The target is an amino acid decarboxylase from Streptomyces.

Target sequence: MLPREAFFAAVERVPAERAAGRISAEMISPCPPGVPVVAPGEVITEEVLDYLRSGVEHGVLIPDAADPSVRTLRVVARD

Starting minibinder sequence: SLQYDVERVEFYALGLVKNYKKMKKKMSVKQFRKSIKKTLKVIKKKLNNPKLEKYAYKKVNEYSKKYGVKY

This is the structural model for those sequences.
Amino acid sequence: MLPREAFFAAVERVPAERAAGRISAEMISPCPPGVPVVAPGEVITEEVLDYLRSGVEHGVLIPDAADPSVRTLRVVARD
Amino acid sequence: SLQYDVERVEFYALGLVKNYKKMKKKMSVKQFRKSIKKTLKVIKKKLNNPKLEKYAYKKVNEYSKKYGVKY
């Protein structure tokens, strides 16, 4: 899915546990280091979710996420 | 596709600048410059297109001006 398509698509907020395989509708950049791990239009992987969970547990900030705790993620809605 | 790669770079550049603006009290200019370099390595690895590195810097500069960020 094109990044701009995903950014402007209908959005569903889902629990992180159900986000793997979904298309991200948001940019997520843990800080430190401030490097994006997923962008709109990218498929969310279990690796990314594991990385984000570990980061939050260790006090990493995620200022660009709609839910900074990453308990939920914004994904492109189905149908 | 080239359009997919271009749009991804644009979002990465936008994310870098907006994130830094939110983190200015906790992230130095030096740390921001490092985050740009690291993100460019990620882009280069994911997209395997070296021409987009120059474009990424162009977009970082454009967004920095738009959001009042200096680096």

Nothing here comes from an experiment: all structures and effects on binding are a model's predictions.

The first candidate changes binder tyrosine 4 to leucine and glutamate 7 to tyrosine, both in helix 1. Tyr4 lies against target Met1, Leu2 and Pro3, while Glu7 contacts target Pro3 and hydrogen-bonds to the Arg4 backbone. In silico the pair greatly underperforms the starting design, which remains the template, the best design so far and the base for each new candidate. The model cannot place this binder reliably. Losing both an aromatic ring and a hydrogen bond may loosen its hold on the target's N-terminal end.

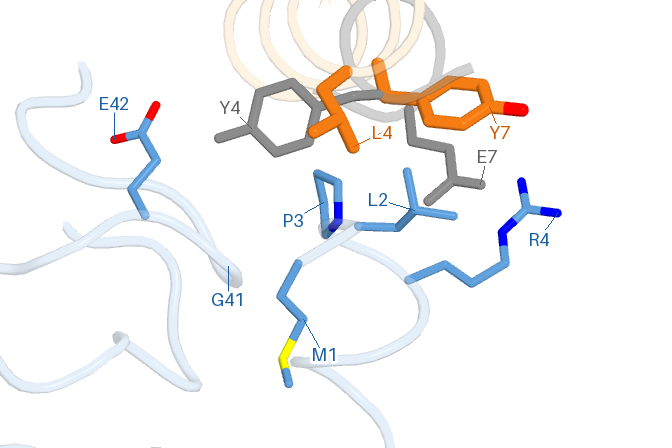
Tyrosine 4 to leucine and glutamate 7 to tyrosine near target Met1 to Arg4, with old side chains gray, new ones orange and target residues blue. These views use one predicted model apiece and draw its polar contacts as dashes; some don't hold up in repeat predictions, and the text doesn't count them.

Next come tyrosine 12 to arginine and lysine 22 to arginine, also in helix 1. Tyr12 rests on target Met27, Pro36 and Ala39 and hydrogen-bonds to Glu42, while Lys22 bonds to the backbone of target Pro63. The substitutions are expected to hurt. No dependable binding mode emerges, but a flexible, charged arginine is plausibly a poor replacement for a ring on a largely nonpolar patch.

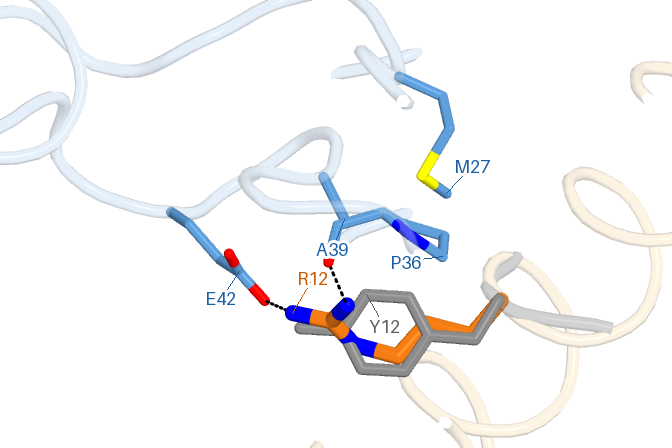
Tyrosine 12 to arginine, with target Met27, Pro36, Ala39 and Glu42.

Asparagine 19 to aspartate, in helix 1, is paired with threonine 39 to phenylalanine, in helix 2. Asn19 hydrogen-bonds to the backbone of target Ser29 and touches Pro63, and Thr39 meets target Pro36. By the model, this candidate is far less likely to bind. Its placement is uncertain. Aspartate lacks the amide's hydrogen-bond donor and phenylalanine could crowd the proline, so either may be responsible.

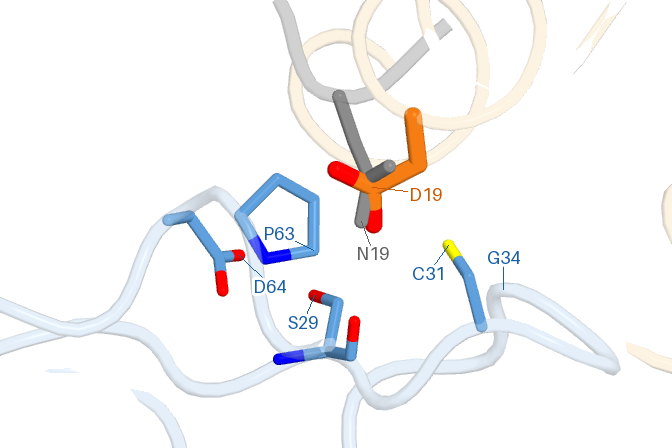
Asparagine 19 to aspartate, with target Ser29, Cys31, Pro63 and Asp64.

Near the start of helix 1, a candidate takes glutamine 3 to serine and tyrosine 4 to threonine. Gln3 touches target Leu2, and Tyr4 covers target Met1 through Pro3. The change is predicted to destabilize the complex. Ser3 makes no lasting contact and Thr4 reaches only target Leu2. Binder Glu7 gains a salt bridge to target Arg4, apparently too little to offset the lost packing.

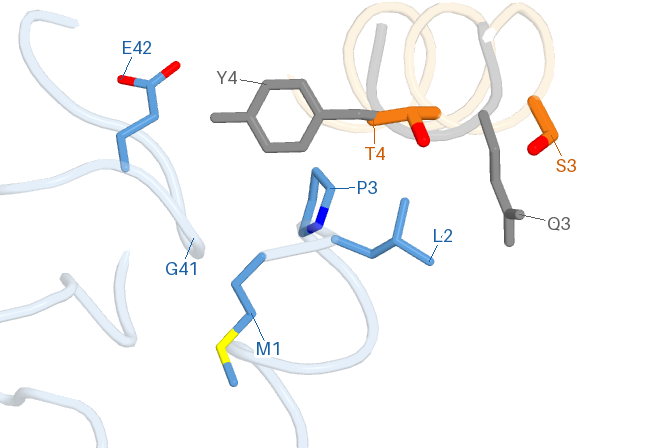
Glutamine 3 to serine and tyrosine 4 to threonine, with target Met1, Leu2 and Pro3.

Leucine 16 to valine, in helix 1, comes with valine 60 to isoleucine, in helix 3. Leu16 only grazes target Gly34, and Val60 has no regular partner on the target. This candidate outperforms the template in silico, and both substitutions are carried forward. Val16 brushes target Gly34 and Pro36, while Ile60 stays off the interface. Elsewhere, binder Tyr4 and Ser35 gain hydrogen bonds to the backbones of target Gly41 and Pro33, respectively, and Phe11 takes over from Tyr12 against target Met27. Asn19 leaves target Pro63, and Thr39 leaves target Pro36. The helices may settle differently on the target, though neither substitution can be credited alone.

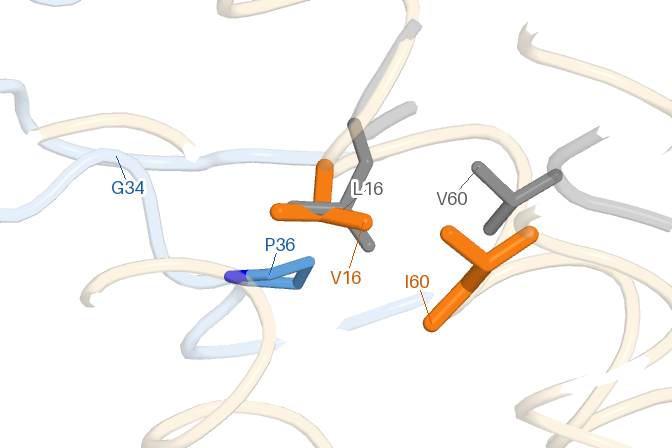
Leucine 16 to valine and valine 60 to isoleucine, with target Gly34 and Pro36.

On this template, the next substitutions are phenylalanine 11 to leucine and methionine 23 to tyrosine, both in helix 1. Phe11 sits among target Pro3, Arg4, Phe7, Met27 and Pro40, and Met23 against target Cys31, Leu61 and Pro63. The model rates binding as much less likely. It finds no convincing arrangement, perhaps because two nonpolar sites are disturbed at once.

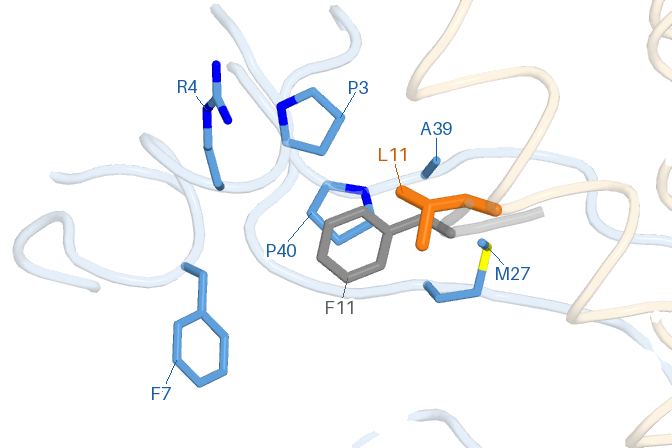
Phenylalanine 11 to leucine, with target Pro3, Arg4, Phe7, Met27 and Pro40.

Another candidate combines tyrosine 12 to valine with lysine 38 to leucine. Tyr12 now lies on target Pro36, Ala39 and Glu42, still hydrogen-bonding to the glutamate, and Lys38 in helix 2 leans on target Val35. The combination underperforms in silico. Leu38 adds target Pro33 and several other contacts shift, but Val12 keeps only target Pro36. The loss of tyrosine's reach and hydroxyl probably outweighs the gains.

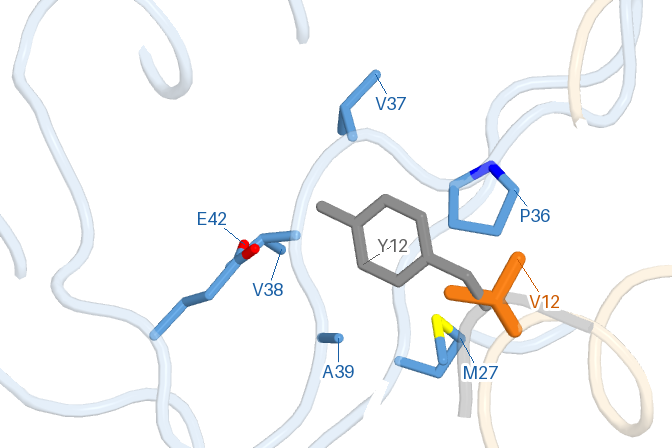
Tyrosine 12 to valine, with target Pro36, Ala39 and Glu42.

In the binder's loop after helix 1, methionine 27 to tryptophan is tried along with serine 35 to tyrosine in helix 2. Binder Met27 touches target Cys31, and Ser35 bonds to the backbone of target Pro33. Strong destabilization of the complex is predicted. There is no trustworthy structure to inspect, but either bulky ring could keep the binder from approaching this target loop closely.

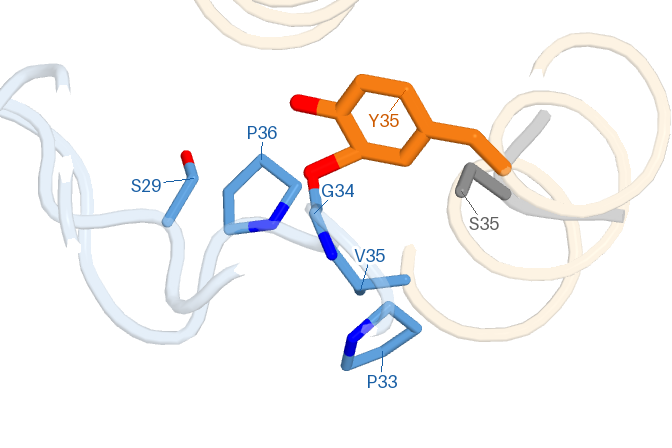
Serine 35 to tyrosine, with target Pro33, Gly34, Val35 and Pro36.

Adjacent helix 1 positions change next: glycine 15 to valine and valine 16 to phenylalanine. Gly15 is just within reach of target Met27, Ser29 and Pro36, as Val16 is of target Gly34 and Pro36. Together they are expected to hurt badly. The model settles on no clear placement. The light contacts in the template may reflect a tight space, where added bulk pushes the helix away.

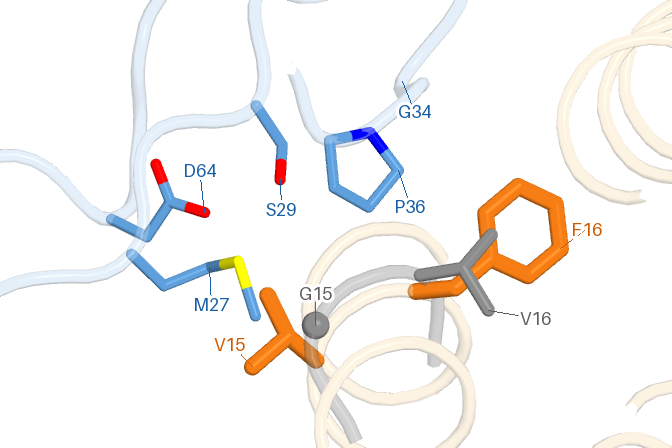
Glycine 15 to valine and valine 16 to phenylalanine, with target Met27, Ser29, Gly34 and Pro36.

Phenylalanine 11 to leucine returns, now with lysine 46 to glutamate in helix 2. Phe11 occupies the patch around target Phe7 and Pro40. Lys46 has no persistent contact in this template, though it pairs with target Glu42 in the starting design. The candidate underperforms by a wide margin in silico, and its binding mode is unresolved. Leu11 again falls under suspicion, but an acid near target Glu42 could also contribute.

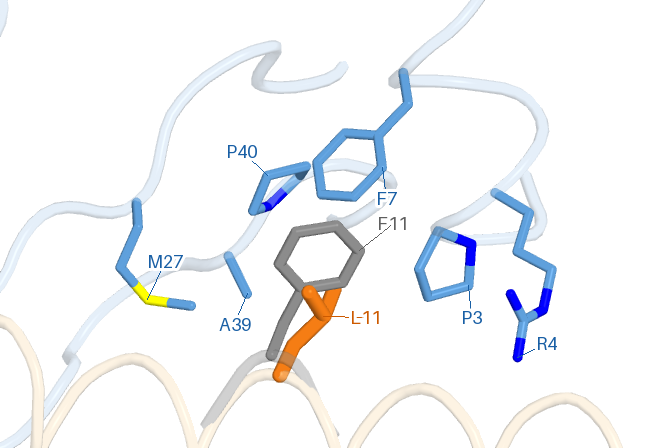
Phenylalanine 11 to leucine, with target Phe7, Met27, Ala39 and Pro40.

Methionine 23 to tyrosine is then paired with lysine 26 to tyrosine, in the loop just beyond it. Met23 nestles against target Cys31, Leu61 and Pro63, while Lys26 skims target Leu61. Binding becomes far less likely, by the model. Tyr23 keeps the same neighbours as methionine, and Tyr26 finds no stable partner. These contacts do not explain so large a drop.

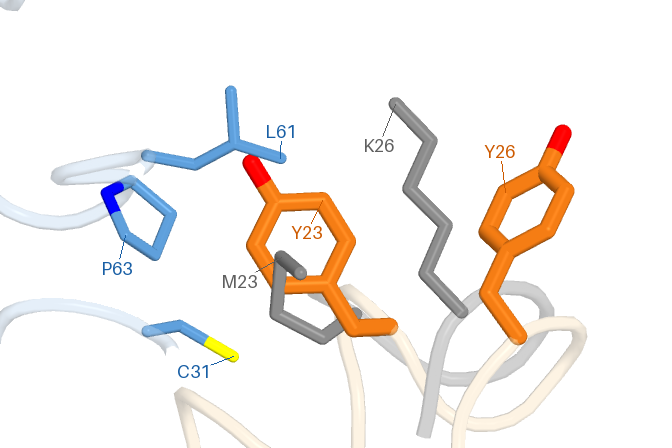
Methionine 23 to tyrosine and lysine 26 to tyrosine, with target Cys31, Leu61 and Pro63.

The next candidate carries valine 16 to phenylalanine and lysine 46 to leucine. Val16 lightly meets target Gly34 and Pro36, and Lys46 is not consistently engaged. The pair is predicted to destabilize the complex severely. No reliable structure results. As in the earlier candidate with Phe16, the ring may be too large for the space, although its effect is not isolated.

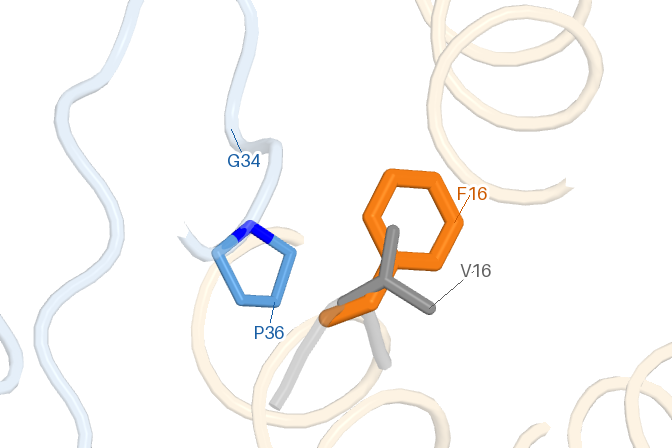
Valine 16 to phenylalanine, with target Gly34 and Pro36.

Glycine 15 to phenylalanine accompanies lysine 38 to isoleucine. Gly15 makes glancing contact with target Met27, Ser29 and Pro36, and Lys38 rests on target Val35. In silico, the result underperforms the template. Ile38 keeps that contact, and Phe15 reaches target Met27 and Asp64. However, Tyr12 replaces Phe11 against target Met27 and stops packing against Glu42, while Tyr4 loses its bond to target Gly41. The new ring seems to gain its contacts by displacing the rest of the helix.

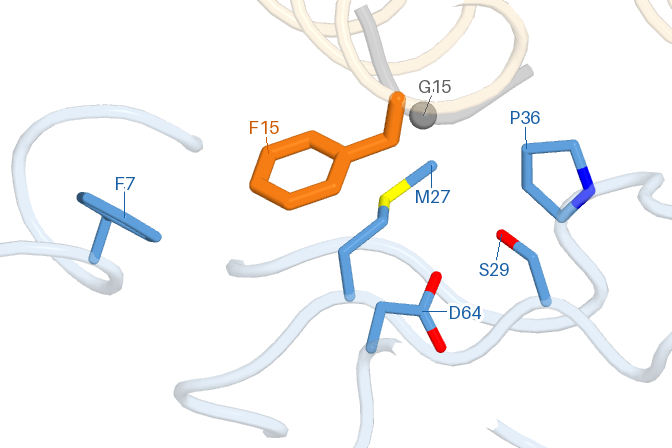
Glycine 15 to phenylalanine, with target Met27, Ser29, Pro36 and Asp64.

Arginine 8 to leucine, in helix 1, is combined with asparagine 49 to aspartate, in the loop after helix 2. Arg8 forms a salt bridge with target Glu42, and Asn49 has no lasting target contact. The model predicts strong stabilization of the complex, and this candidate becomes the template. Leu8 fits against target Pro3 and Glu42, binder Lys46 takes over the salt bridge, and Asp49 stays clear of the target. The likely benefit is added nonpolar packing with the glutamate's charge still paired, though Asp49 could contribute indirectly.

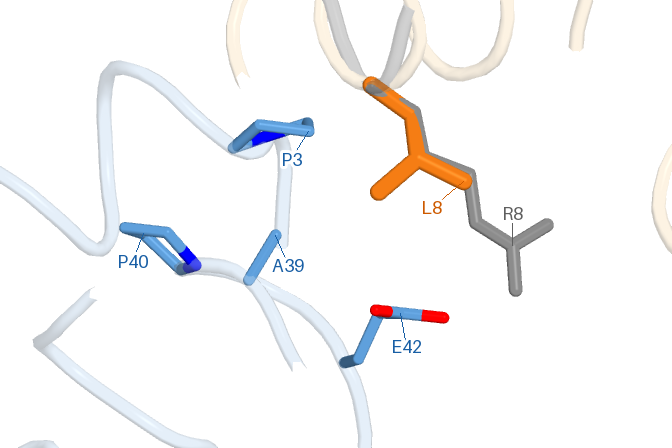
Arginine 8 to leucine, with target Pro3, Ala39, Pro40 and Glu42.

Phenylalanine 11 to tryptophan is tried with methionine 23 to tyrosine. Phe11 still contacts target Pro3, Arg4, Phe7, Met27 and Pro40, and Met23 still meets target Cys31, Leu61 and Pro63. These substitutions are expected to hurt greatly. Tyr23 retains those neighbours, but Trp11 loses target Pro3 and Arg4, and binder Leu8 also comes off Pro3. The larger ring may fit poorly, but Tyr23 appears only in candidates that fare much worse and may share the blame.

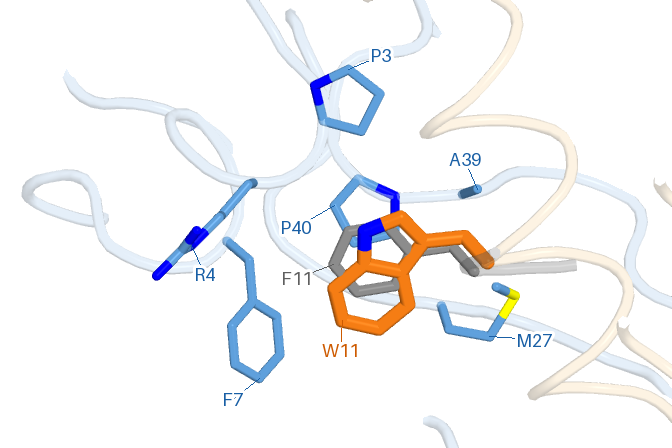
Phenylalanine 11 to tryptophan, with target Pro3, Arg4, Phe7, Met27 and Pro40.

Another pairing is glycine 15 to serine with alanine 56 to phenylalanine. Gly15 grazes target Met27, Ser29 and Pro36, while Ala56 in helix 3 does not engage the target. The model finds this candidate much less likely to bind. Ser15 touches target Met27 and hydrogen-bonds to Ser29 and Asp64, and new packing appears at target Gly34 and Pro36. Meanwhile Tyr4 lets go of target Gly41, and Asn19 of target Gly34. Ser15 may shift the helix, or Phe56 may strain the binder's fold; the contacts cannot decide which.

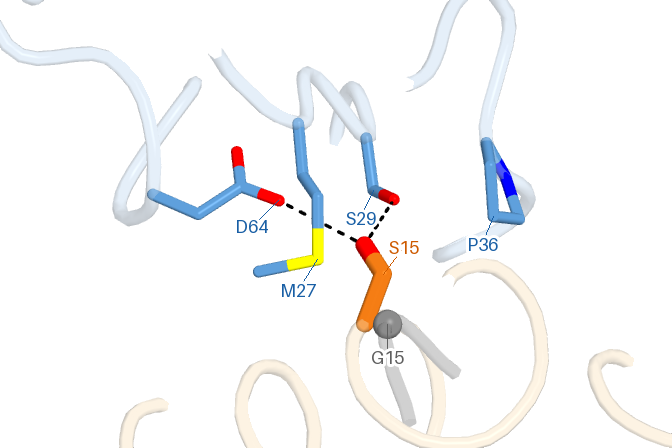
Glycine 15 to serine, with target Met27, Ser29, Pro36 and Asp64.

Glutamate 7 to lysine and phenylalanine 11 to asparagine alter successive turns of helix 1. Glu7 touches target Pro3 and bonds to the Arg4 backbone, and Phe11 fills the neighbouring patch around target Phe7. The candidate underperforms heavily in silico. Lys7 disengages, Asn11 holds only target Pro40, bonding to its backbone, and Ser35 loses its bond to target Pro33. Target Arg4 may repel the lysine, and a small amide probably cannot replace the ring's broad packing.

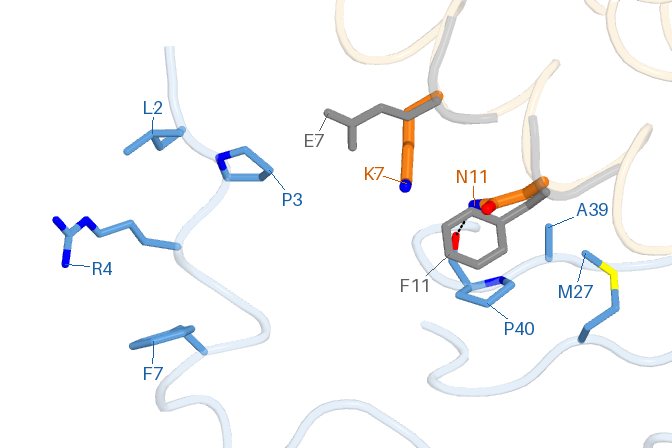
Glutamate 7 to lysine and phenylalanine 11 to asparagine, with target Pro3, Arg4, Phe7 and Pro40.

Leucine 8 to histidine is paired with lysine 46 to glutamate. Leu8 lies against target Pro3 and Glu42, and Lys46 forms the salt bridge to that glutamate. The substitutions are predicted to destabilize the complex sharply. His8 keeps only target Glu42, Glu46 puts a negative charge close to it, and Tyr4 stops packing against target Gly41. Charge repulsion and lost nonpolar contact probably both contribute.

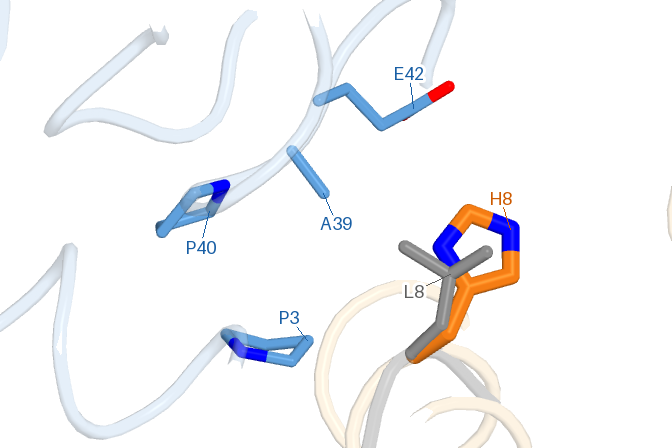
Leucine 8 to histidine, with target Pro3, Ala39, Pro40 and Glu42.

The best design overall carries arginine 8 to leucine, leucine 16 to valine, asparagine 49 to aspartate and valine 60 to isoleucine. By the model it is far more likely to bind than the starting design, and its interface is predicted with confidence.

Final sequence: SLQYDVELVEFYALGVVKNYKKMKKKMSVKQFRKSIKKTLKVIKKKLNDPKLEKYAYKKINEYSKKYGVKY

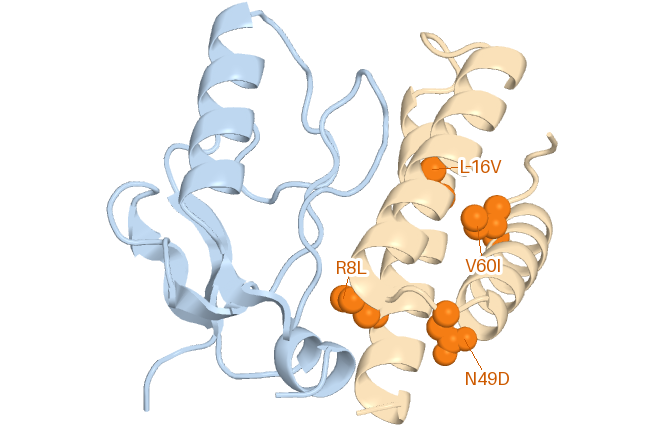
The whole final complex, with the target pale blue, the binder pale orange and the side chains that differ from the start as orange spheres.

The predictions favor a binder whose helix 1 carries most of the interface. Phenylalanine suits position 11, against target Pro3, Arg4, Phe7, Met27 and Pro40. Tyrosines at 4 and 12 combine ring packing with hydrogen bonds to the target's Gly41 backbone and Glu42, while glutamate at 7 holds the backbone of target Arg4. Around target Glu42, the preferred arrangement is nonpolar leucine at 8 with positively charged lysine at 46. Mid-helix, the model favors small residues: glycine at 15 and valine at 16. Further along, it favors keeping Asn19, Lys22, flexible Met23 and binder Met27 against the target loops bearing Cys31 and Pro63, with a small hydrogen-bonding serine at 35 beside target Pro33.

Because the substitutions all come in pairs, the cautions are inferences. The predictions argue against shortening the tyrosines, replacing Phe11 with a smaller, larger or polar residue, adding bulk at 15, 16, 23 or 35, and placing like charges beside target Arg4 or Glu42.